Editing an antibody Fv against an ant COX assembly protein

The target is the COX assembly mitochondrial protein from Formicidae.

Target sequence: MKRFVLVYIFTVISGDPNDRSLRKVEKDVLIPKLMREITRAEKCANEVNDFNECCVNFGLRMIIKCRKENAQMKTCMEKWYYNDDFIKECTEQYLNERSEYRRTGIPKKGRNKRLETSL

Starting Fv, numbered sequentially along each chain: VH: QVQLQQSGTELMRPGASVKISCKAFGYIGIWDEMNWMKQRPGQGLDWIGYIYLKGGDTTNNRKFKGKATLTVDRSSSTAYMELSSLTSEDSAVYYCARDVGGKSGLHYWGQGTLVTVSA VL: DIVLTQSPTYLAVSLGQRATISCRASESLEDEGVNFLHWYQQKPGQPPKLLIYRASNLESGIPARFSGSGSRTDFTLTINPVETDDVATYYCQQNVDDTVTFGSGTKLEIK

All structures and outcomes here are computed predictions, with no experiment behind them.

Step 1 makes VH S104N in CDR-H3, where the serine hydrogen-bonds to target Asp28. Predicted binding is sharply reduced, and the edit is dropped. The variant cannot be placed reliably on the target, so its contacts are unknown. The longer amide may not fit where the small hydroxyl does.

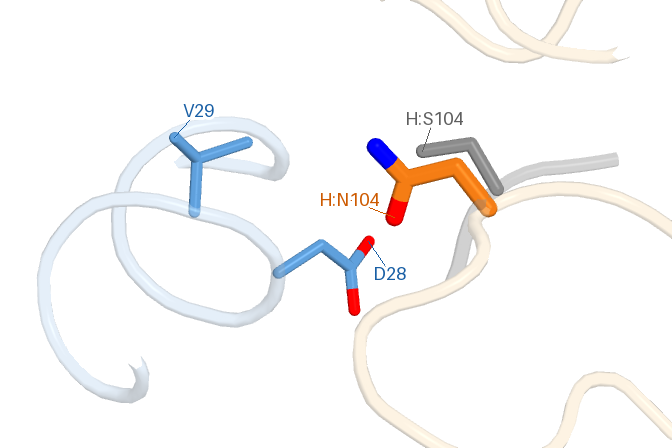
VH S104N near target Asp28 and Val29, with the old side chain gray, the new one orange and target residues blue. Only one of the repeated predictions is pictured each time, with dashes for its possible hydrogen bonds; the text goes by what most predictions agree on, which may be fewer bonds.

Step 2 combines VH I30Y with VL D31Y. VH Ile30 rests against target Ile87 and Lys88, while VL Asp31 forms a salt bridge with target Arg23 and touches Val25 nearby. The pair ranks far worse than the starting design and is discarded. No dependable binding mode emerges. Added bulk or the lost charge could be responsible, and this step cannot separate the two edits.

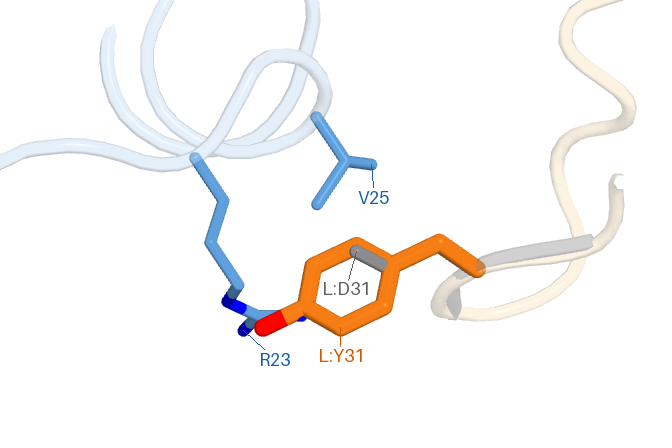
VL D31Y beside target Arg23 and Val25, with the variant overlaid on the earlier pose.

Step 3 tries VH S104R with VL N95Y, replacing the serine bonded to target Asp28 and a CDR-L3 asparagine that only grazes target Lys24. The combination is predicted to destabilize the complex severely, so the starting design stands. The model settles on no clear arrangement. Neither edit can be blamed alone, though both larger residues tried at VH 104 are consistent with limited room there.

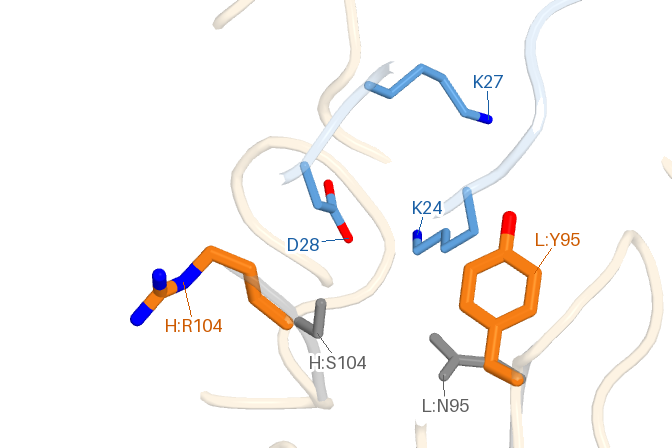
VH S104R and VL N95Y overlaid on the earlier pose, near target Lys24, Lys27 and Asp28.

Step 4 introduces VH G29T at a CDR-H1 glycine with no consistent target contact. Predicted affinity increases, and this becomes the best design so far. VH Thr29 lies against target Tyr82 and Ile87. VH Ile30 now touches target Asp84 and hydrogen-bonds to it through its backbone, and VH Trp31 reaches target Ile87, although VH Gly102 loses its backbone bond to target Asp28. Threonine probably fills unused space and may also steady a loop that glycine leaves flexible.

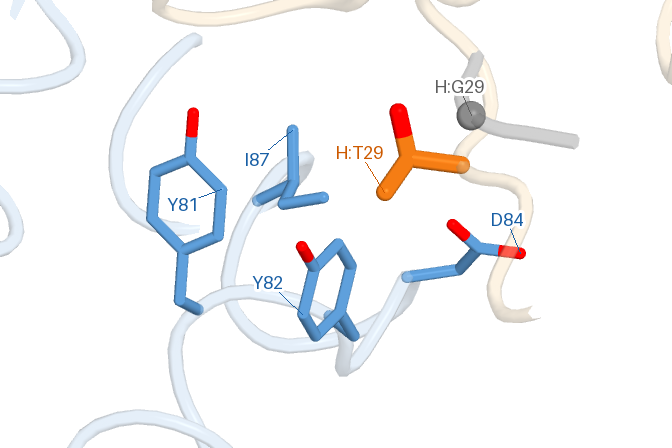
VH G29T with target Tyr81, Tyr82, Asp84 and Ile87.

Step 5 makes VL F36W, changing a CDR-L1 ring that sits against target Lys24 and Val25. Relative to the best design so far, predicted affinity decreases steeply, and phenylalanine stays. There is no trustworthy pose to inspect, but the larger indole may crowd the target helix.

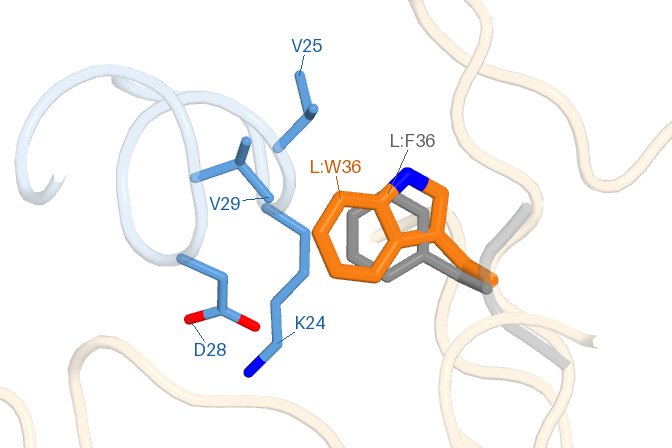
VL F36W overlaid on the earlier pose, beside target Lys24, Val25, Asp28 and Val29.

Step 6 tests VH D99G. This CDR-H3 aspartate forms a salt bridge with target Lys24 but also lies near the negative charge of target Asp28. Predicted binding is essentially unchanged, and the edit is not adopted. Glycine makes no lasting contact with the target. Removing an attraction and a repulsion together plausibly leaves little net effect.

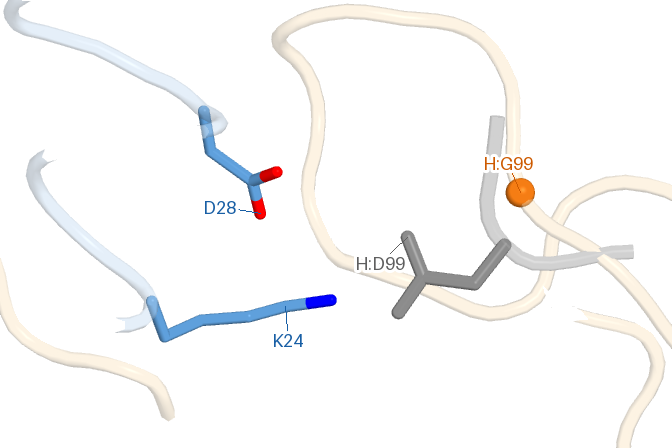
VH D99G with target Lys24 and Asp28.

Step 7 makes VH W31R, where the tryptophan contacts target Leu22, Lys27 and Ile87. The edit is predicted to stabilize the complex and is carried forward, giving VH G29T/W31R. Arginine keeps the contact with target Ile87 and lies along target Tyr81, hydrogen-bonding to both its backbone and its side chain. VH Gly101 gives up a backbone bond to that tyrosine. Arginine likely suits this site because its long stem offers packing while its tip donates hydrogen bonds.

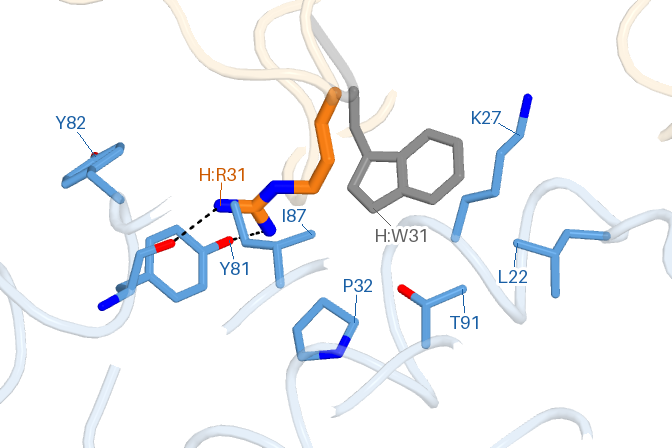
VH W31R among target Leu22, Lys27, Tyr81, Tyr82 and Ile87.

Step 8 applies VL D31Y alone, replacing the aspartate that pairs with target Arg23 and touches target Val25. It ranks far below the best design so far and is set aside. The Fv again has no convincing placement. This edit could therefore account for the result of step 2, leaving VH I30Y unresolved. Either the ring's size or the missing charge may be the cause.

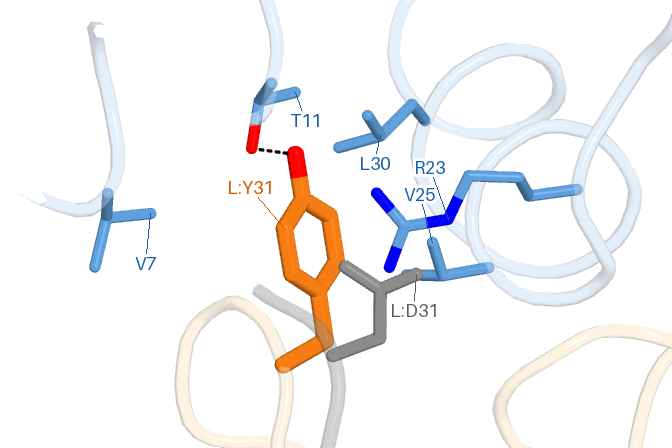
VL D31Y with target Val7, Thr11, Arg23, Val25 and Leu30.

Step 9 pairs VH D99Q with VL N95D. VH Asp99 bridges to target Lys24 close to target Asp28, and VL Asn95 has only marginal contact with the same lysine. Predicted binding is improved, and both edits are kept. VH Gln99 hydrogen-bonds to both target residues, while VL Asp95 lies against the lysine and takes over the salt bridge, though it too is near target Asp28. Elsewhere, VH Tyr27 gains a bond to the backbone of target Tyr82, the VH Gly102 backbone bonds to target Tyr81, and VL Arg54 meets target Val29. A neutral amide can serve adjacent opposite charges, which may explain the gain, but neither edit earns the credit alone.

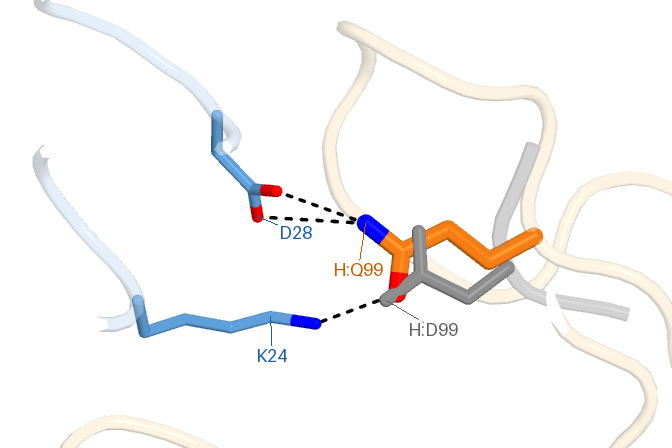
VH D99Q with target Lys24 and Asp28.

Step 10 makes VL D31L/D95Y, replacing the aspartates that form salt bridges with target Arg23 and Lys24, respectively. Predicted affinity decreases greatly, and both aspartates remain. The leucine still touches target Val25 and the tyrosine rests on target Lys24, but neither can pair with a charge. VL Glu32 also loses a bridge to target Arg23, and VL Asp98 loses those to target Lys24 and Lys27. A new bridge from VL Asp97 to target Arg23 apparently cannot make up for the disrupted network.

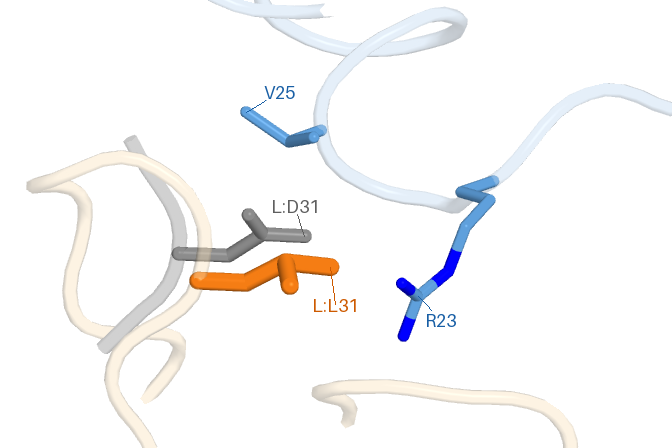
VL D31L beside target Arg23 and Val25.

Step 11 changes the same partners of target Arg23 and Lys24 with VL D31L/D95E. This variant ranks far worse and is not retained. The modelled Fv adopts another pose, with VL Leu31 against target Ile63 and Arg67, and VL Glu95 bridging to target Arg61 and touching target Ile64. The move suggests that keeping a negative charge at VL 95 is not enough to hold the original site in this combination.

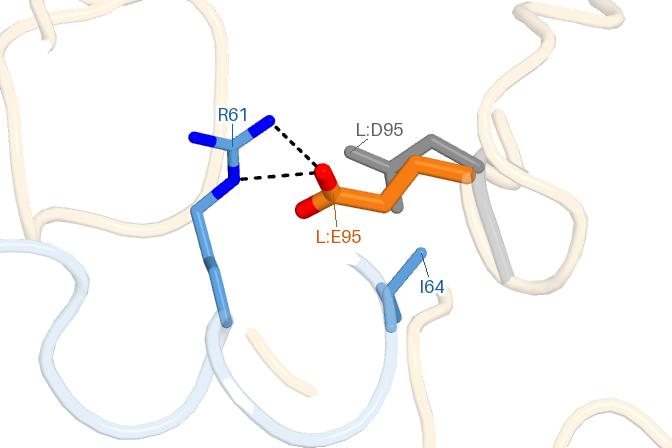
VL D95E near target Arg61 and Ile64, with the earlier binder overlaid on the variant's pose.

Step 12 tries VL D95V, removing the carboxylate that pairs with target Lys24 near target Asp28. Predicted binding is reduced, so aspartate stays. Valine preserves contact with the lysine but forms no salt bridge. At this position, the attraction seems to outweigh the neighbouring repulsion.

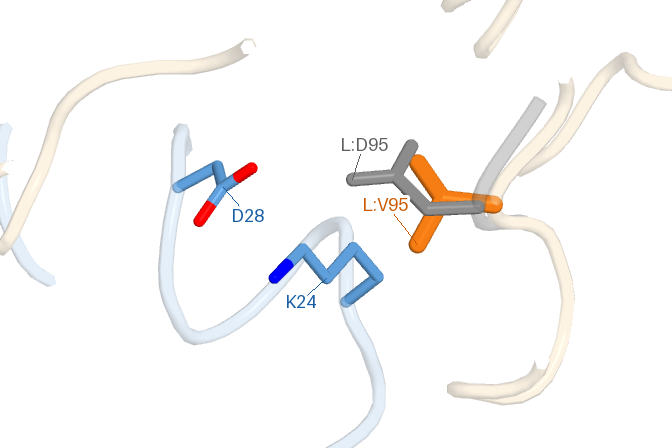
VL D95V with target Lys24 and Asp28.

Step 13 makes VL D31S at the aspartate contacting target Arg23 and Val25. It ranks about level with the best design so far, which is retained. Serine hydrogen-bonds to the arginine and still touches the valine. A charge thus appears dispensable here if a small polar group remains, and tyrosine's penalty more likely reflects its bulk.

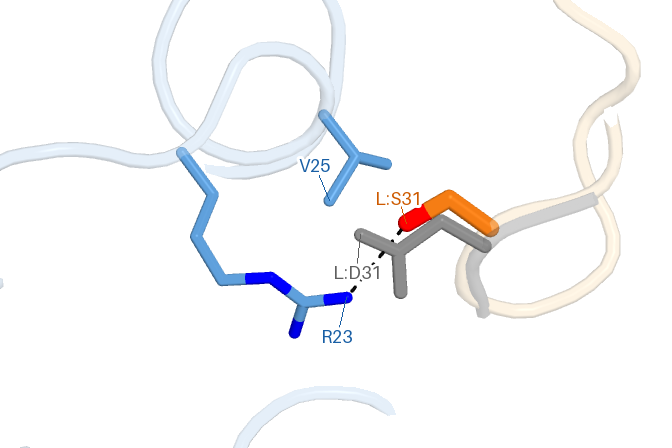
VL D31S beside target Arg23 and Val25.

Step 14 applies VL D95Y alone, again replacing a salt-bridge partner of target Lys24. The edit is predicted to destabilize the complex and is dropped. Tyrosine lies against the lysine, but VL Asp98 also loses its bridge to that residue, and VH Tyr50 loses a hydrogen bond to target Lys27. As with valine, packing seems a poor substitute for charge pairing. The loss is smaller than in step 10, suggesting that VL D31L adds its own penalty there.

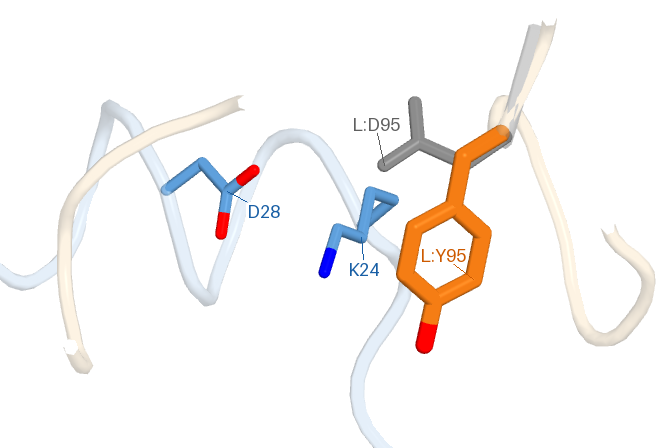
VL D95Y with target Lys24 and Asp28.

The best design overall comes from step 9 and carries VH G29T/W31R/D99Q with VL N95D. It ranks far better than the start, and its interface is predicted with confidence.

Final sequence: VH: QVQLQQSGTELMRPGASVKISCKAFGYITIRDEMNWMKQRPGQGLDWIGYIYLKGGDTTNNRKFKGKATLTVDRSSSTAYMELSSLTSEDSAVYYCARQVGGKSGLHYWGQGTLVTVSA VL: DIVLTQSPTYLAVSLGQRATISCRASESLEDEGVNFLHWYQQKPGQPPKLLIYRASNLESGIPARFSGSGSRTDFTLTINPVETDDVATYYCQQDVDDTVTFGSGTKLEIK

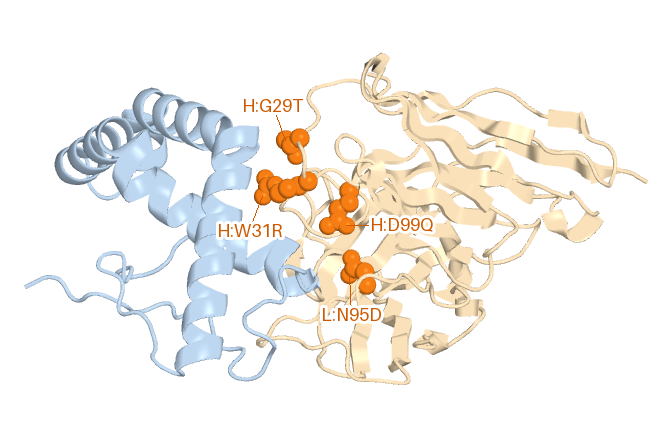
The whole final complex, with the target pale blue, the binder pale orange and side chains that differ from the start as orange spheres.

The predictions favor a binder that engages two patches. On the target stretch from Tyr81 to Lys88, they favor close packing combined with hydrogen bonds, supplied by VH Tyr27, Thr29, Ile30 and Arg31, with VH Lys54 pairing with target Asp84. Threonine over glycine at VH 29 and arginine over tryptophan at VH 31 are each supported by a single edit. In the final model, that arginine also touches target Met35.

On the target stretch from Arg23 to Val29, the predictions favor acidic partners for Lys24 and Lys27, provided by VH Glu33 and VL Asp95 and Asp98, of which only VL 95 is tested directly. Target Asp28 is met by neutral hydrogen-bonding groups, VH Gln99 and Ser104, while VL Val34 and Phe36 cover target Val25. VL 31 does best with a small polar residue, either aspartate or serine. The models argue against enlarging VH Ser104 or VL Phe36, placing bulky or hydrophobic residues at VL 31, and trading the salt bridge at VL 95 for packing alone.